The binder covers two helices of its target and the short loop between them, a surface on which hydrophobic side chains lie among charged, mostly acidic ones. The target is a RelE/ParE family toxin of a type II toxin-antitoxin system from Spirosomataceae, possibly a single domain of it, and the binder is a 119-residue nanobody. All structures and binding outcomes here are computer predictions, not measurements.

Target sequence: MNQAKEVYWSALAKDTYADLLKYLLDNYPSEIAINLDEKVKNLINSLQYFDQLCPPSKVVKNYHKCVINKHNSLIYRINNNHIEIVAFIDNRSDFAY

Starting nanobody: EVQLLESGGGLVQPGGSLRLSCAASGRTNSIYLMAWFRQAPGKERELVSEIYRSGSTNYADSVKGRFTISRDNSKNTLYLQMNSLKPEDTAVYYCNAIDREDNDINIYWGQGTLVTVSS

Predicted starting complex, target first:
Amino acid sequence: MNQAKEVYWSALAKDTYADLLKYLLDNYPSEIAINLDEKVKNLINSLQYFDQLCPPSKVVKNYHKCVINKHNSLIYRINNNHIEIVAFIDNRSDFAY
Amino acid sequence: EVQLLESGGGLVQPGGSLRLSCAASGRTNSIYLMAWFRQAPGKERELVSEIYRSGSTNYADSVKGRFTISRDNSKNTLYLQMNSLKPEDTAVYYCNAIDREDNDINIYWGQGTLVTVSS
């Protein structure tokens, strides 16, 4: 049986996620931010068991991009036996990954 | 860190009343918003009511006029007074809190309390 990999968040991931939640809370009903947070937690839980769940980058080795919704994606990488959450990006951004 | 503990759920007849409580403990001074959500079997979780630090409130249309959210700041406790209960109100009710301090935003959930409205 697959064992769950440990997950940690880079400083950039923490900052970009906080910025996203702040933006949503400032501009939309609280449900929007709350529902996004639940989707993100469920996605990260899945990644702990299925680290190839999302398409890999052709540019940066071991980077993967998970589309969360129309506007946002989660970038992660696999380091040895753990998952590193790298950043949350706007789907139209030119984030180098 | 914030911990949330719900209480007050139970079995009640249609037309009855219940009062739910949610005790918040830990670092509660940054709490921006507290809310009640509910989830009925086979359905998605939905917002019931919320109260901001400012005192502003919102209610789902299905509960307006029957439910009242309030907060006791001296006890760090959130309440939901539920009157004129209907079978459709049967669900697990969850307390939710959002804290907001500097660039940190955290979202917390309680474990839920079951409300059953049945004859």

Residues are numbered sequentially along each chain, without an antibody numbering scheme. In the starting model, the nanobody's CDR3 lies across target L21, K22, L25, D26, I34 and D37. Framework residues F37, L47 and W109 pack around target E31 and I34, framework R45 forms a salt bridge with target E38, and E50 of CDR2 hydrogen-bonds to target S30. Each variant is built on and compared with the template, meaning the best design so far. Substitutions are always in the nanobody.

The first variant changes N to G at position 29, a CDR1 residue with no persistent target contact. It is predicted to bind more weakly, and the model cannot place it reliably on the target. Contacts do not explain this, although glycine may make the loop too flexible.

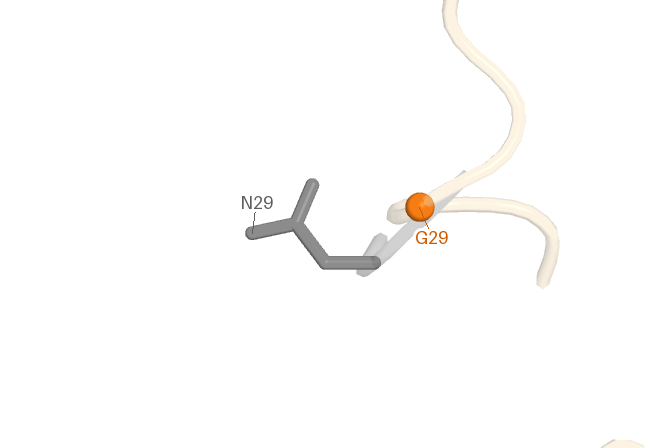
N to G at position 29, with no target residue near enough to draw; in all close-ups the old side chain is gray, the new one orange and target residues blue. Throughout, dashed lines are the polar contacts of just the one model drawn; some don't hold up in repeat predictions, and the text doesn't count them.

Also in CDR1, Y to D at position 32 replaces a tyrosine that grazes target L25. The result is a predicted loss, with no well-defined binding mode. A short, charged side chain is probably a poor neighbour for leucine on an already acidic surface.

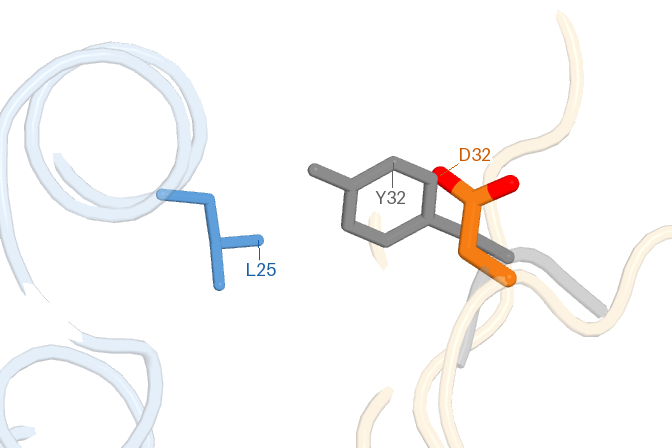
Y to D at position 32, beside target L25.

In CDR2, R to D at position 53 reverses a charge that has no stable partner on the target. Predicted binding weakens, and the docking becomes uncertain. No lost contact accounts for this; the added negative charge might be unfavourable at a distance.

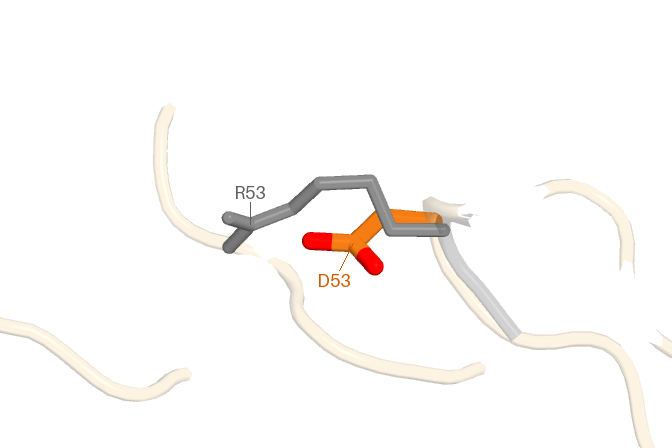
R to D at position 53, with no target residue in drawing range.

One variant combines Y to L at position 32 with N to W at position 103. The tyrosine lightly touches target L25, and the CDR3 asparagine hydrogen-bonds to target K22. Together they give a predicted loss and no dependable arrangement of the complex. Removing the tyrosine or putting a bulky ring in place of a small polar group could each be responsible.

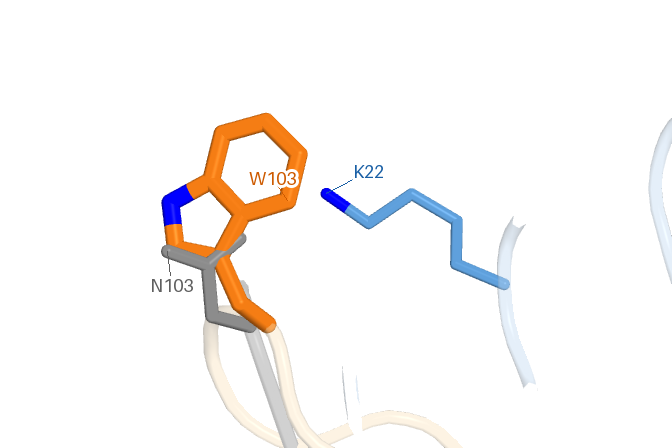
N to W at position 103 near target K22, with the variant overlaid on the template's pose.

The substitution I to R at position 107 alters a CDR3 residue packed against target I34 and D37. This variant is predicted to bind more weakly and finds no settled position. Although arginine could in principle pair with D37, compact hydrophobic packing against I34 appears to be worth more.

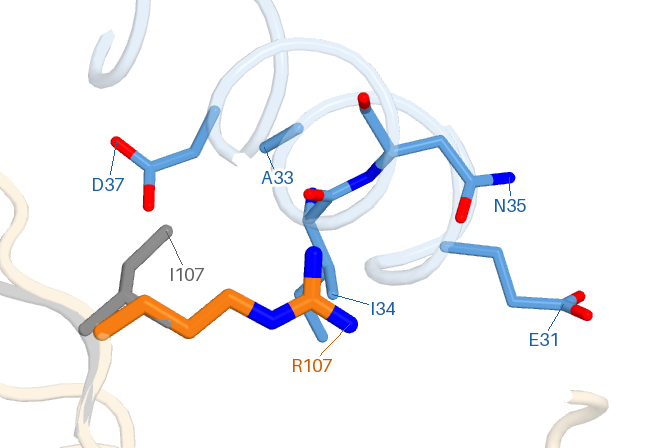
I to R at position 107, overlaid on the template's pose, among target E31, A33, I34, N35 and D37.

Next, N to F at position 96 accompanies R to D at position 100, both in CDR3. The asparagine rests against target I34, and the arginine forms a salt bridge with target D26. A predicted loss follows, and the placement is unreliable. The phenyl ring may crowd I34 and the new aspartate may repel D26, but their effects cannot be separated.

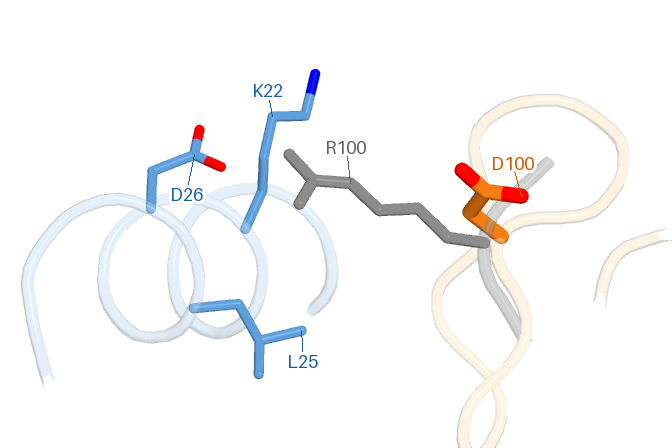
R to D at position 100, overlaid on the template's pose, with target K22, L25 and D26.

A single substitution, N to W at position 96, replaces the same asparagine next to target I34. The model predicts weaker binding and offers no trustworthy complex. Tryptophan is hydrophobic, but it is probably too large for a site where several nanobody side chains already converge on I34.

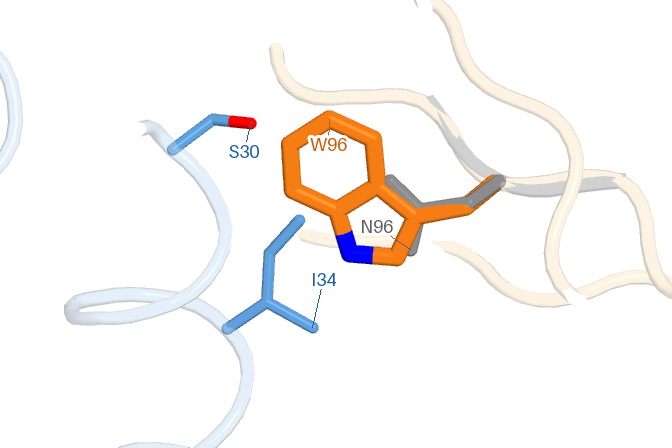
N to W at position 96, overlaid on the template's pose, near target S30 and I34.

In CDR3, E to D at position 101 shortens an acidic side chain that makes no lasting contact with the target. The outcome is a predicted gain, and this variant becomes the template. D101 brushes target K22, so it may hold its charge more suitably near the lysine or adjust the loop's shape. So faint a contact is at most a partial explanation.

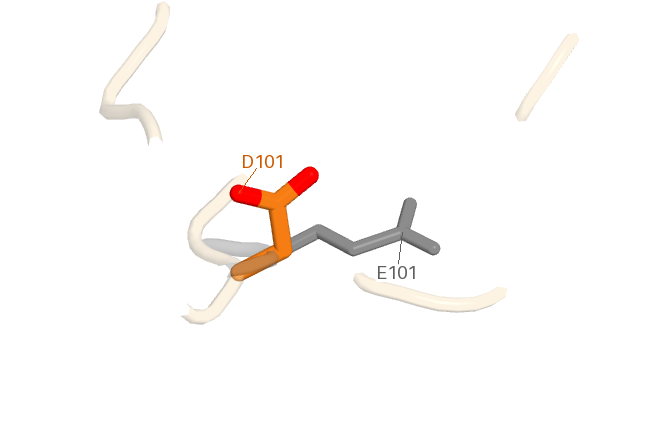
E to D at position 101, with no target residue close enough to be shown.

The next variant pairs L to I at position 33 in CDR1 with D to I at position 104 in CDR3. The leucine just reaches target S30, while the aspartate has no regular partner. Predicted binding is essentially unchanged, and neither substitution is kept. I33 packs against S30, and I104 stays unengaged. Nanobody L47, E50 and N103 gain hydrogen bonds to target E31, S30 and K22, respectively, while the backbone of I107 loses one to target K41. These shifts may roughly cancel.

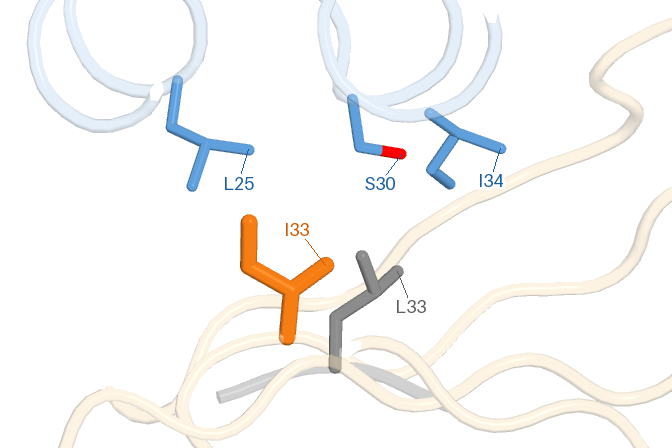
L to I at position 33, with target L25, S30 and I34.

With N to H at position 96, a ring replaces an asparagine that only skims target I34 in the current template. The predicted loss is large, and no clear binding mode remains. Histidine retains polarity, which suggests that ring size or shape is the difficulty here.

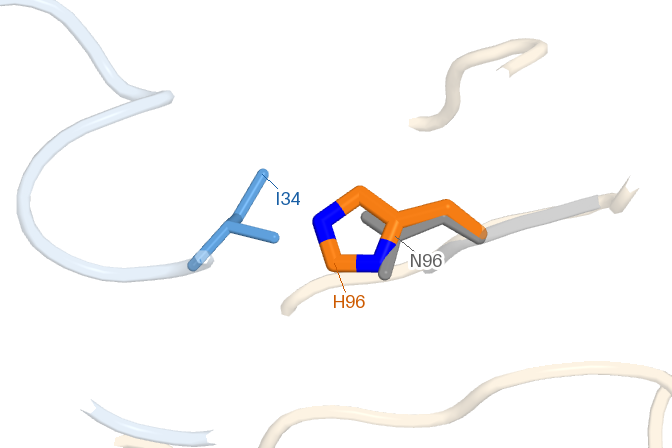
N to H at position 96, overlaid on the template's pose, beside target I34.

The substitution N to G at position 103 removes a side chain that now makes only glancing contact with target A18 and K22. The variant is predicted to bind more weakly, and its orientation is uncertain. Glycine offers no side-chain hydrogen bond to the lysine and may also loosen CDR3.

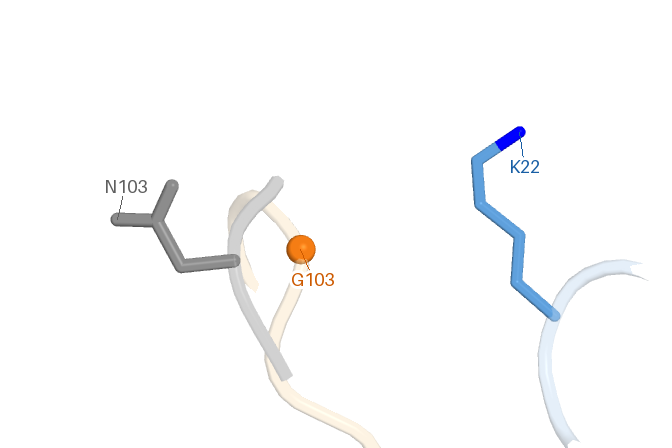
N to G at position 103, near target K22.

In CDR3, I to L at position 105 exchanges isomers at a residue packed against target L21, K22 and L25. Predicted binding falls sharply, and the model no longer settles on a complex. Because size and hydrophobicity are preserved, the likely cause is shape: isoleucine branches nearer the backbone, which affects both packing and loop conformation.

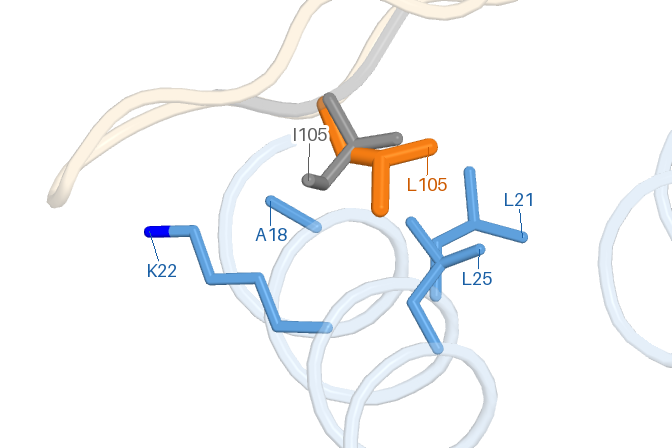
I to L at position 105, overlaid on the template's pose, with target A18, L21, K22 and L25.

On its own, N to W at position 103 enlarges the residue lying lightly against target A18 and K22. This gives a predicted loss. W103 makes the same marginal contacts, and the backbone of nanobody L47 gains a hydrogen bond to target E31. The ring apparently finds no extra surface to cover, and the result with glycine likewise suggests that a small polar side chain suits this site.

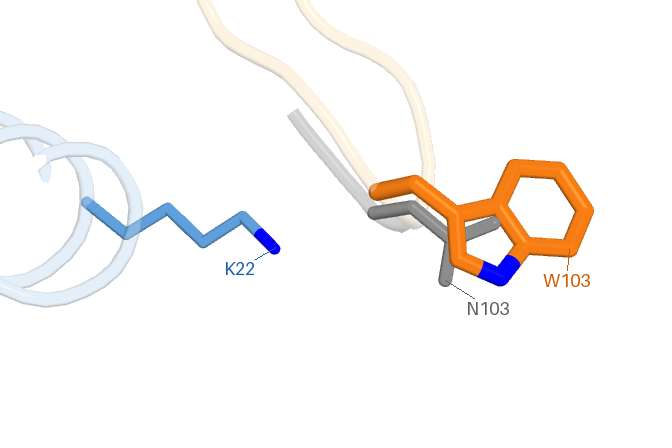
N to W at position 103, next to target K22.

Another variant joins Y to R at position 32 with I to F at position 107. The tyrosine grazes target L25, while the isoleucine packs against target I34 and D37 and hydrogen-bonds through its backbone to target K41. The pair is predicted to bind much more weakly, with no reliable docking. Losing the tyrosine ring or crowding I34 could contribute, but neither substitution can be singled out.

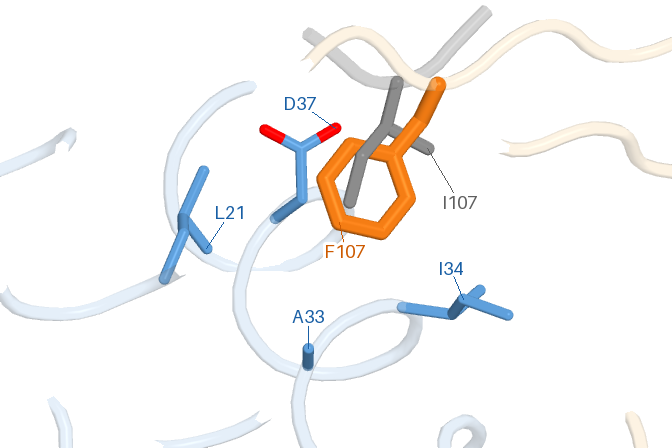
I to F at position 107, with target L21, A33, I34 and D37.

In CDR1, L to F at position 33 enlarges a side chain at the edge of contact with target S30. A large predicted loss results, and the nanobody's placement is unresolved. Since isoleucine was accommodated in an earlier pair, the site seems to have room for an aliphatic side chain but not an aromatic ring.

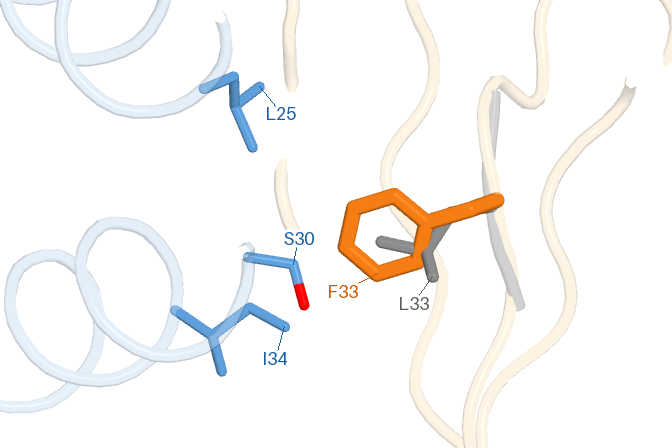
L to F at position 33, overlaid on the template's pose, near target L25, S30 and I34.

The substitution I to L at position 98 affects a CDR3 residue that packs against both target L25 and I34, spanning the two helices. Binding is predicted to be far weaker, and the complex is poorly defined. As at position 105, the fit probably depends on isoleucine's particular branching.

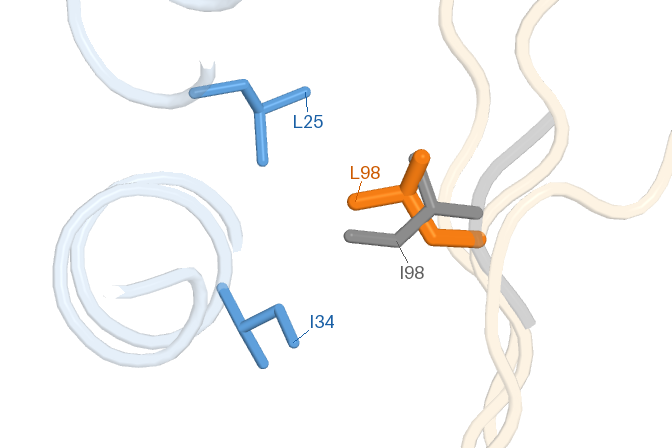
I to L at position 98, with target L25 and I34.

With N to D at position 96, the residue skimming target I34 keeps its size but acquires a charge. The model predicts a loss. D96 keeps the same light contact, so the cost may come from placing a carboxylate in hydrophobic surroundings. Together with the ring substitutions, this points to a site that prefers something small and neutral.

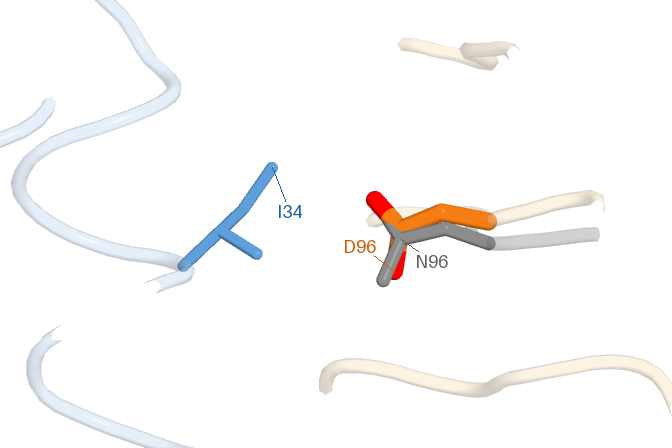
N to D at position 96, beside target I34.

In CDR3, R to I at position 100 replaces the arginine that forms a salt bridge with target D26. The variant is predicted to bind much more tightly and becomes the template. I100 itself only brushes target K22 and L25. Elsewhere, nanobody Y32 now hydrogen-bonds to target D26, L33 packs against target S30, and R45 hydrogen-bonds to target N35. Nanobody I105 loses its packing on L25, and I107 its backbone bond to K41. The gain plausibly comes from a resettling of the interface, with tyrosine taking over D26. The salt bridge is evidently dispensable, so its removal alone is unlikely to explain the earlier loss with aspartate here.

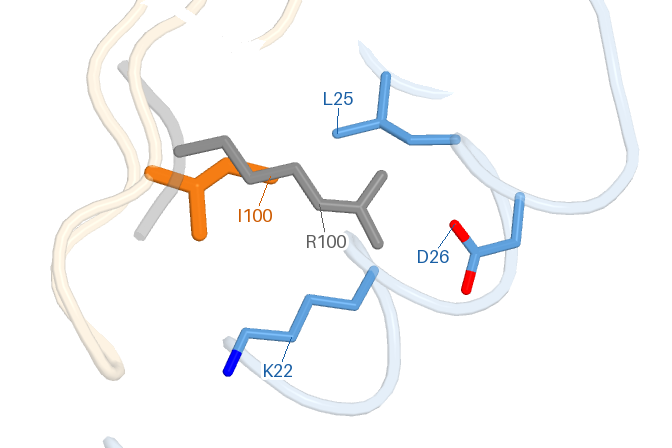
R to I at position 100, with target K22, L25 and D26.

A further variant combines S to D at position 54 in CDR2 with D to T at position 99 in CDR3, neither of which is in sustained contact with the target. It shows a predicted gain and becomes the template. Neither new residue engages the target, and the hydrogen bond from nanobody R45 to target N35 disappears. The contacts do not explain the gain, and it cannot be assigned to either substitution.

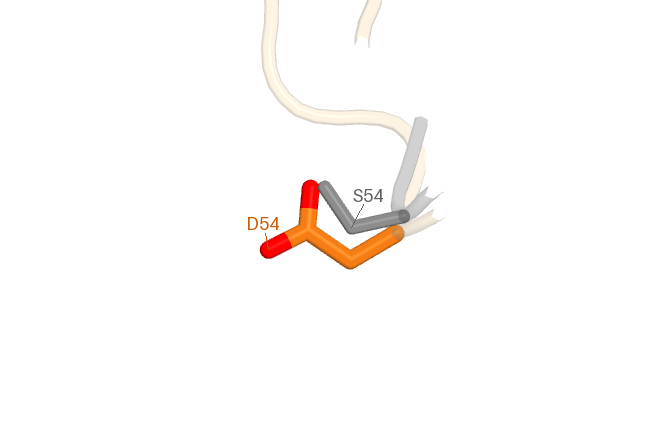
S to D at position 54, with no target residue near enough to appear.

This design, carrying D54, T99, I100 and D101, is the best overall. It is predicted to bind much more tightly than the starting nanobody, and its interface is modelled with confidence.

Final nanobody: EVQLLESGGGLVQPGGSLRLSCAASGRTNSIYLMAWFRQAPGKERELVSEIYRDGSTNYADSVKGRFTISRDNSKNTLYLQMNSLKPEDTAVYYCNAITIDDNDINIYWGQGTLVTVSS

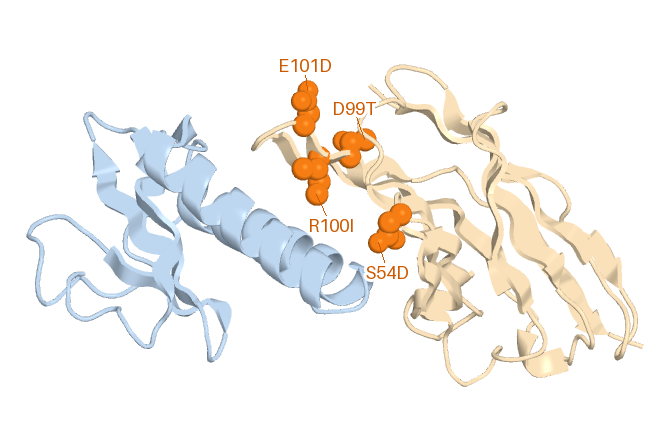
The final complex, with the target in pale blue, the nanobody in pale orange and the side chains that differ from the start as orange spheres.

Against this target, the predictions favor a closely fitted hydrophobic centre. Nanobody I98, I107, F37 and W109 surround target I34, with I98 also reaching L25, while I105 covers target A18, L21 and K22. Isoleucine is preferred at positions 98, 105 and 107, and at the first two even leucine brings a large predicted loss. Position 33 suits an aliphatic residue against target S30, and position 96 a small, neutral one.

Around this centre, the final model pairs nanobody Y32 with target D26, E50 with target S30, R45 with target E38, and N103 with target D15 and K22, while the backbone of D102 also bonds to K22. The framework contacts and E50 are never varied, so their importance is inferred from the structure alone. The predictions favor keeping tyrosine at 32 and asparagine at 103, and using isoleucine over arginine at 100 and aspartate over glutamate at 101, with D54 and T99 supported only as a pair. They argue against aromatic rings at 33, 96 and 103, glycine at 29 and 103, aspartate at 32, 53 and 96, and arginine at 107.